# Side-chain changes at a minibinder interface

The target was the antitoxin Xre/MbcA/ParS-like toxin-binding domain-containing protein from Pseudomonas.

Target sequence: MLIEFDLNHNDAQALLHHCTEHQPSSEDFRENARLREALETLAEAINDVMSPREESPKSSETIDPQLLDAAMAIFGDKKSAVDWLSKPLRTLGAKRPRDVSIEHALTLLARIEHGFGA

Starting minibinder sequence: SVRVELEFDEDDEDSIRLAAMILAAIADAMYENYRDSGTFDEKSARRFLEIAARHPILYRLFESRLRKRAREEDSRFWARLLELAREIARRWRS

Here is the predicted structure of the unmutated complex.
């Protein structure tokens, strides 16, 4: 039996927090262990949907698909590309590459690929 | 909107219990957001409850967990969620 959960973003975030940081305390040790395992499974599934395949760690309204494609071509996988795009850089005044103009971000990527002044 | 798909064995009692626990954890997350926002998102709640109501055995286990929460918290959220769950489950039975 396949069950599909369709959660709004706030509920998904609250559930992820509940699964990873706030552990249920129960007097039944067996029930607690089973619940913990279930919550870990659910957290993995939520993280897979929210992070690595379709969306960045933040809702990716701001990551330009063209920019993401260019970064993936250089770094070799989506995780590395998103990580770099989301990392505040001092050369950008503590802004992230995803938050500056696409021309500026593409220029930085070209410099990294060329090995000049990273 | 975040969509998560999980597979459960309808003939395995442990698998159905696990599904009920997951549904209860989702309801707990909805309760936390209700407490933070002061608003009950009825549209999301109905969509969520349709999932449990489709499976009679799962629904019974899930409803039992909702009733326990309604007794312990004395909150309008749990009373409202339980009322909606029963309304939707009746629809699936008729």
């Amino acid at each position: 039996m396949l069950i599909e959960f369709d959660l709004n973003h706030n509920d998904a975030q609250a559930l992820l927090h509940h699964c990873t940081e706030h552990q249920p305390s129960s007097e039944d040790f067996r029930e607690n262990a089973r619940l913990r395992e279930a919550l870990e499974t659910l957290a993995e599934a939520i993280n897979d949907v929210m992070s690595p395949r379709e969306e960045s760690p933040k809702s990716s309204e701001t990551i330009d698909p063209q920019l993401l494609d260019a970064a993936m071509a250089i770094f070799g996988d989506k995780k590395s590309a998103v990580d770099w795009l989301s990392k505040p850089l001092r050369t950008l005044g503590a802004k992230r590459p995803r938050d500056v103009s696409i021309e500026h971000a593409l220029t930085l990527l070209a410099r990294i690929e060329h090995g000049f002044g990273a | 909107s975040v969509r998560v798909e999980l597979e459960f064995d309808e003939d395995d009692e442990d698998s159905i219990r696990l599904a009920a626990m997951i549904l209860a954890a989702i309801a707990d997350a909805m309760y936390e957001n209700y407490r933070d926002s002061g608003t009950f998102d009825e549209k999301s709640a109905r969509r969520f409850l349709e999932i449990a109501a489709r499976h009679p055995i799962l629904y019974r286990l899930f409803e039992s967990r909702l009733r326990k929460r309604a007794r312990e918290e004395d909150s309008r959220f749990w009373a409202r969620l339980l009322e909606l769950a029963r309304e939707i489950a009746r629809r699936w039975r008729s």

All structures and binding effects described here were computed and would need confirming by experiment.

## The paired strands

The first candidate, V2Y, was predicted to associate far more readily than the starting design, which had no reliable placement on the target. Tyrosine, near the beginning of the binder's strand, paired its backbone with target L7, hydrogen-bonded to H9 and rested against N8, A12, V49 and M50. Its large ring and polar tip probably anchored this end of the strand. The candidate became the reference, the design on which further changes were built and judged.

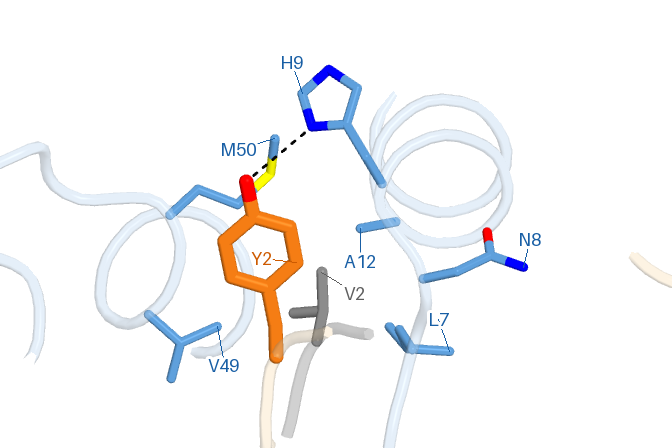
V2Y beside target L7, N8, H9, A12, V49 and M50, with the old side chain gray, the new one orange and target residues blue. The close-ups each come from a single predicted structure, whose polar contacts are dashed; the text goes by what most predictions agree on, which may be fewer bonds.

In the modelled complex, Y2W+E5Y bound far less favorably than the reference. The binder no longer settled convincingly on the target. Tryptophan may have been too bulky for the tyrosine's site, although the change at binder position 5, formerly beside target E4, could also have contributed.

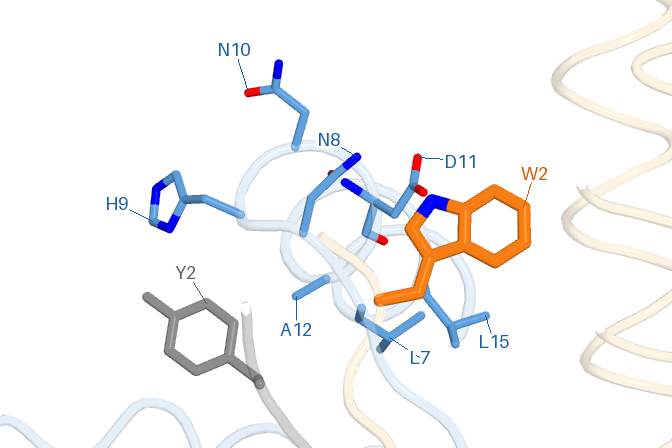
Y2W laid onto the reference pose, near target L7, H9, A12 and L15.

Predicted binding dropped sharply with Y2L+E7D, and the placement was again uncertain. Binder E7 had only grazed target M1 and L2, so the loss of the tyrosine's ring and hydroxyl was the likelier cause, though it was not isolated.

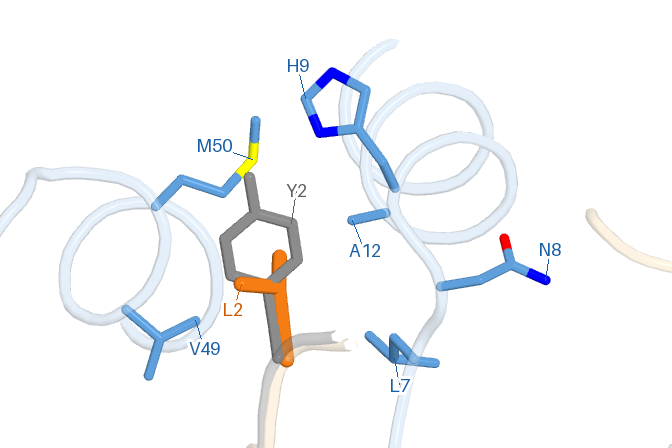
Y2L beside target L7, H9, A12, V49 and M50.

## The helical face and adjoining strand

When E32R+I51M was applied, binding was expected to stay about flat, and the reference was kept. In the binder's first helix, arginine gave up glutamate's hydrogen bond to target H18. In the second, flexible methionine reached target I3 as well as F5, perhaps offsetting that loss.

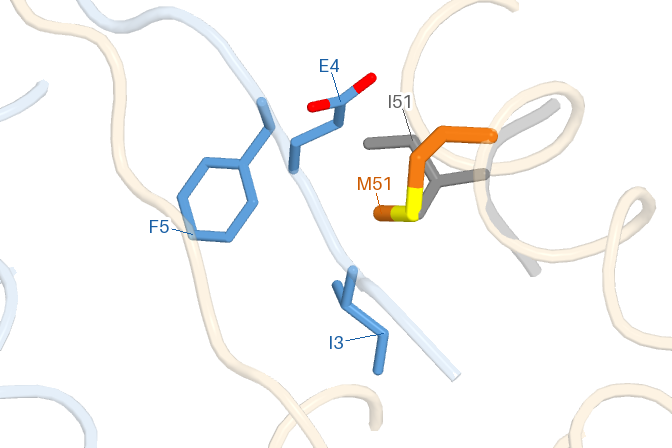
I51M near target I3, E4 and F5, with the old binder laid onto the new pose.

The M21Y+S44L candidate was predicted to associate more readily and became the reference. In the first helix, tyrosine preserved methionine's contacts with target R34 and L35 while adding packing and a hydrogen bond to E31. Leucine in the second helix merely brushed target L7, suggesting, without proving, that tyrosine contributed more.

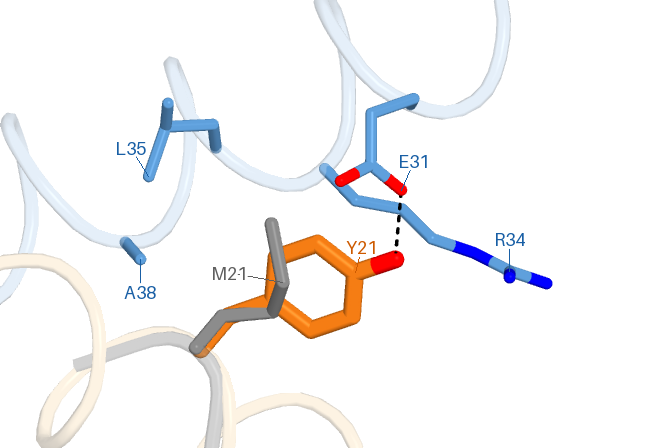
M21Y beside target E31, R34, L35 and A38.

In the computed complex, E5R+L6M bound more favorably, and both strand changes were carried forward. Arginine replaced a like-charge pairing with target E4 by a salt bridge. Methionine kept the backbone bond to target I3 and the contact with A45, while extending to hydrophobic F5 and L42. Either change could have helped.

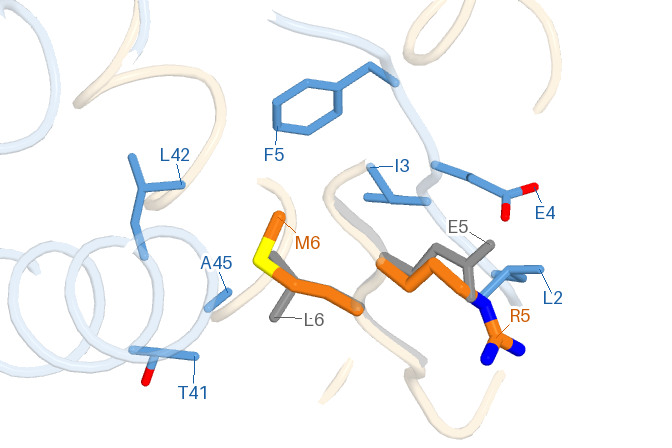
E5R+L6M among target I3, E4, F5, L42 and A45.

Given E10V+L58Y, predicted binding dropped. Binder position 10, in a loop, and position 58, in the third helix, touched target M1 both before and after. Binder I16 lost its contact with that methionine as binder L23 gained one with target I3, leaving no clear explanation.

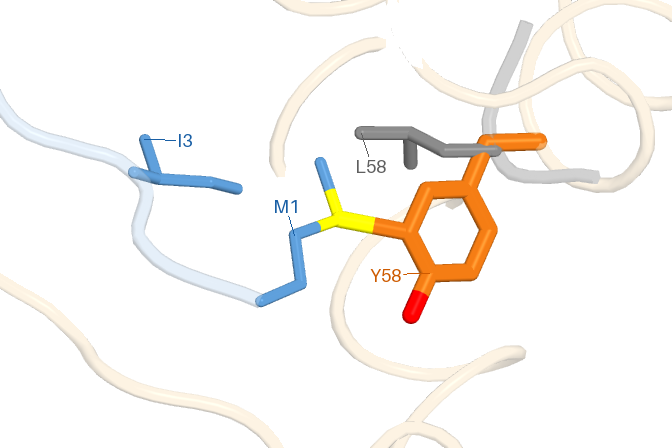
L58Y near target M1 and I3.

With F8T+Y21F+R47K+F48L applied, binding was expected to go down. Threonine maintained the strand pairing but lost side-chain packing against target M1 and I3, and phenylalanine at binder position 21 lacked the hydroxyl to bond with target E31. In the second helix, lysine lost arginine's bond to the backbone of target D6 and lay against F5, which position 48 no longer reached. No single loss could be assigned the blame.

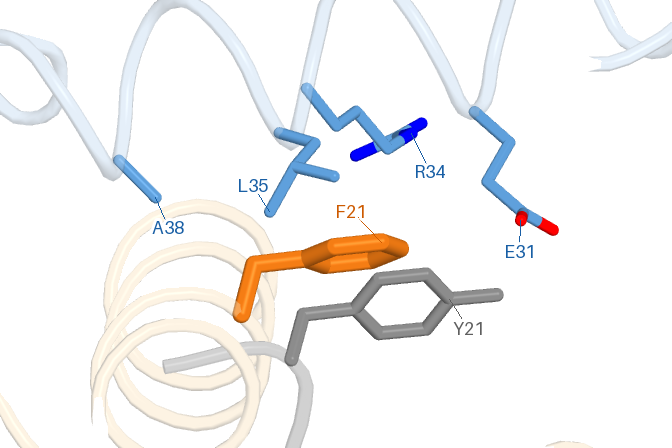
Y21F beside target E31, R34, L35 and A38.

The L18R+I51K candidate was predicted to associate far less readily. Arginine in the first helix retained contact with target A38 but not E37, while lysine left target I3 and F5 for E4. Placing charges where hydrophobic side chains had packed was probably costly, even with acidic residues nearby.

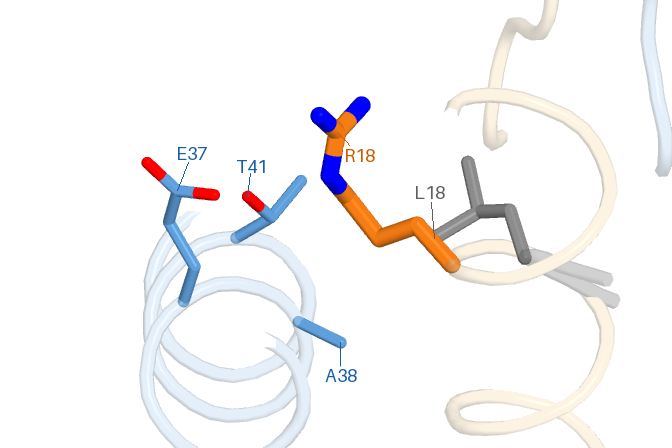
L18R beside target E37, A38 and T41.

In the modelled complex, L18N+E32N bound far less favorably. Binder N32 still hydrogen-bonded to target H18, though with less packing, whereas binder N18 withdrew from target E37 and A38 and only skimmed R34. Both replacements of binder L18 thus suggested a need for nonpolar bulk, although neither was tested alone.

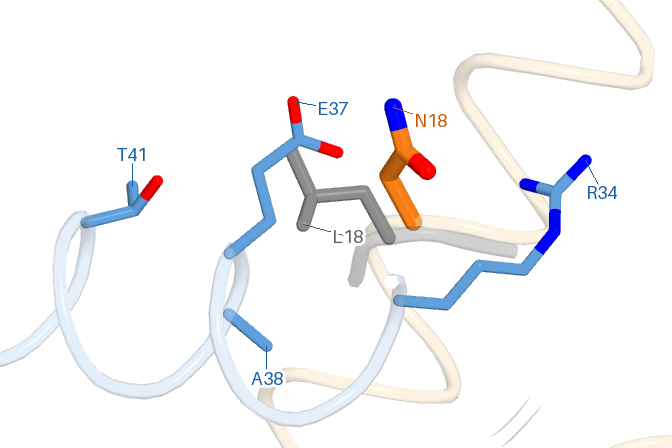
L18N near target R34, E37, A38 and T41.

Computed binding fell with A29G. This first-helix alanine had rested against target H18, whereas glycine made only glancing contact with H18 and L15. Removing the methyl group probably loosened the fit and may also have destabilized the helix.

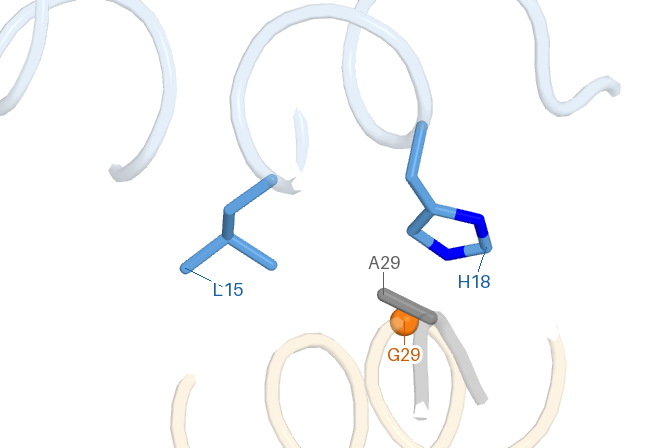
A29G near target L15 and H18.

## The target's amino terminus and charged rim

When H55F was introduced, binding was predicted to remain about level, and the change was not retained. Both rings lay against target M1 from a binder loop, so the more hydrophobic one apparently offered little extra.

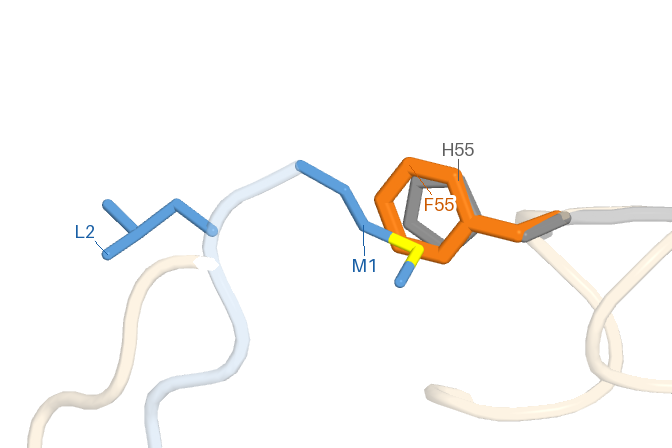
H55F near target M1 and L2, with the old binder laid onto the new pose.

The R17D+I22T+L44E+S64R candidate was predicted to associate more readily and became the reference. In the first helix, aspartate turned a like-charge encounter with target R34 into a salt bridge, and binder D14 gained a backbone hydrogen bond to the same arginine. Threonine kept contact with target A38 and T41 but lost L42, glutamate sat near the like charge of target D11, and binder R64 made no lasting contact. The charge reversal was therefore the most plausible benefit, though it was not isolated.

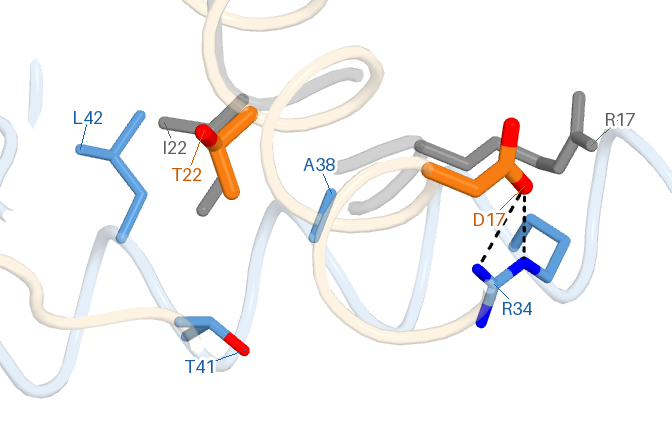
R17D+I22T beside target R34, A38, T41 and L42.

Modelled on this new reference, H55F bound far less favorably. Phenylalanine now reached target L2 and I3 as well as M1, but binder M6, T22 and L23 lost contacts with target A45, T41 and I3, respectively. The ring may have disturbed the surrounding fit, which would explain why its effect depended on the rest of the binder.

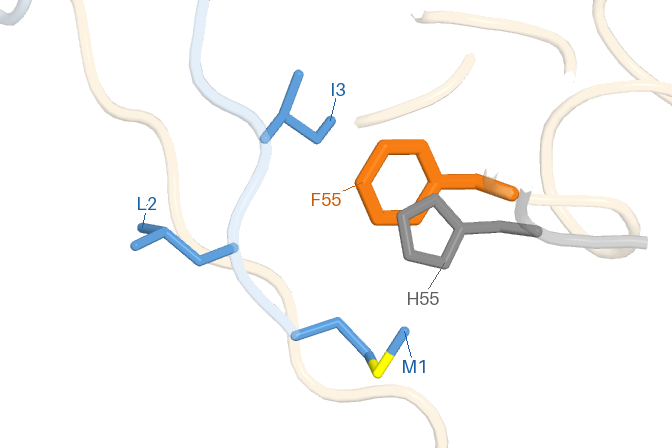
H55F beside target M1, L2 and I3.

## The second helix and neighboring loop

Given I51A, predicted binding dropped steeply. Isoleucine had leaned on target F5, whereas alanine scarcely reached I3, E4 or F5. The pose shifted and binder M6 lost its packing against target I3 and L42, suggesting that isoleucine's bulk had braced the wider interface.

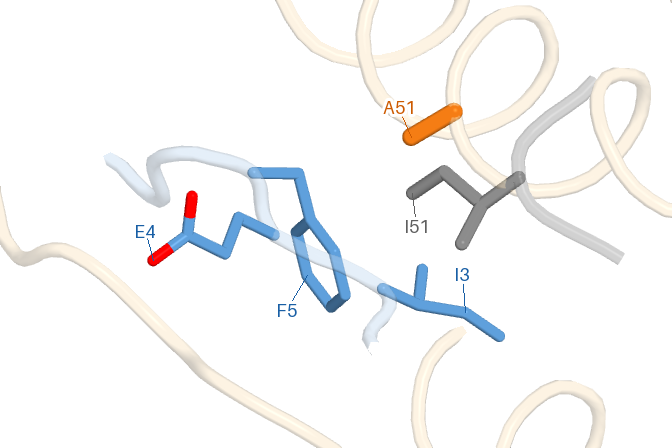
I51A near target I3, E4 and F5.

With R47Q applied, binding was expected to stay roughly flat, and the reference stood. Binder R47 had bonded to the backbone of target D6 in an earlier reference, but here neither side chain held a steady contact, consistent with a tolerant position.

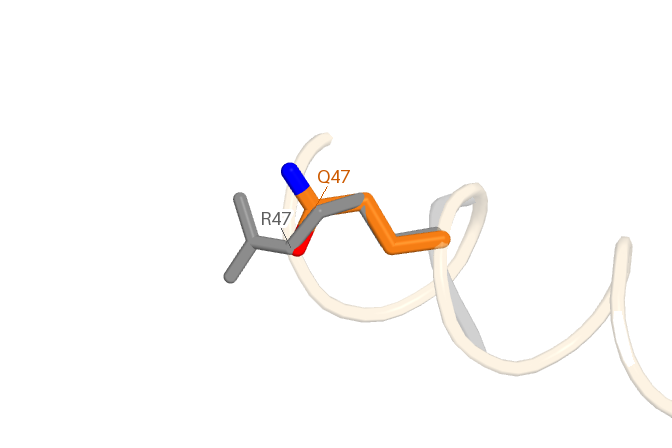
R47Q with the old binder laid onto the new pose and no target residue close enough to draw.

The H55L candidate was predicted to associate less readily. Leucine touched target M1 as histidine had, but binder V4 lost contact with target L7 and I46. The cost may have been indirect, since the local contact did not explain it.

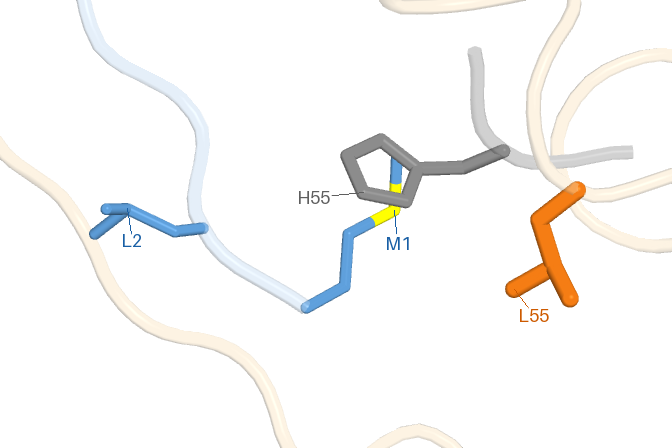
H55L beside target M1 and L2.

In the computed complex, N33V+E44L bound far less favorably. Valine grazed target A14 from a previously unengaged first-helix position, and leucine exchanged the like charge of target D11 for packing against L7. This looked helpful locally, but binder D41 now approached target D11, and binder T22 lost its hold on target A38 and T41. Those shifts may have outweighed the gain, though neither change could be singled out.

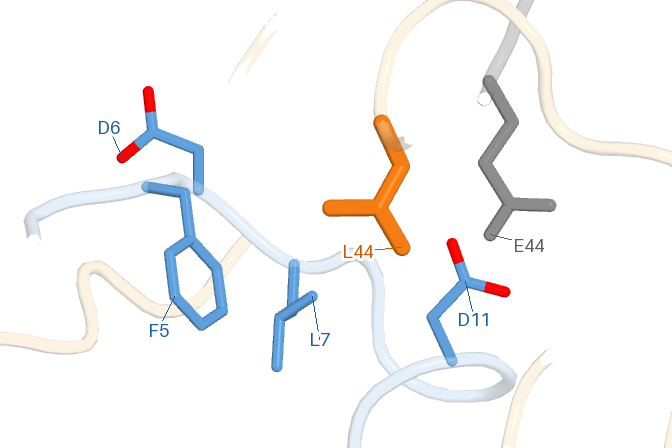
E44L near target F5, D6, L7 and D11.

## The interface as a whole

The best design carried V2Y+E5R+L6M+R17D+M21Y+I22T+S44E+S64R. It had a confidently modelled interface and was predicted to bind far better than the start.

Final sequence: SYRVRMEFDEDDEDSIDLAAYTLAAIADAMYENYRDSGTFDEKEARRFLEIAARHPILYRLFERRLRKRAREEDSRFWARLLELAREIARRWRS

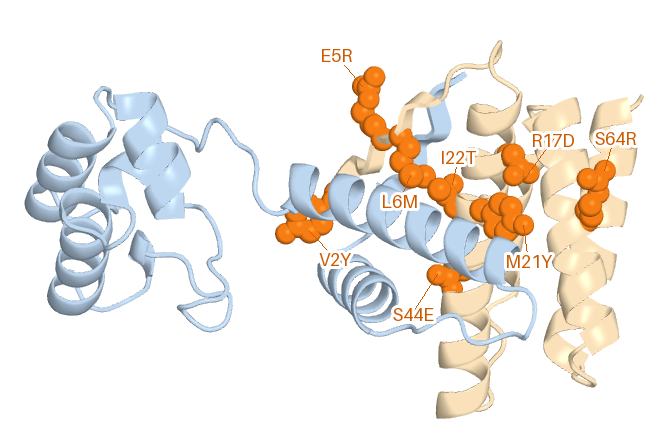
The final complex, with the target pale blue, the binder pale orange and side chains that differ from the start as orange spheres.

The predictions favored a binder strand paired with the target's amino-terminal strand and anchored by tyrosine at binder position 2. Hydrophobic binder residues V4, M6, F8, I26 and I51 covered the surface formed by target I3, F5, L42 and A45. Along the first helix, the preferred residues were leucine at 18, tyrosine at 21 and alanine at 29, although the hydrogen bond from binder Y21 to target E31 did not persist in the final model. Complementary charges, binder R5 facing target E4 and binder D17 facing target R34, accompanied predicted gains, but only in combined changes.

The predictions disfavored shrinking binder positions 29 or 51, as well as candidates that replaced Y2 or put polar or charged residues at 18 or 51. Histidine was best kept at binder position 55, where hydrophobic replacements were neutral at best, and added contacts were no guarantee of a predicted gain when packing elsewhere was lost.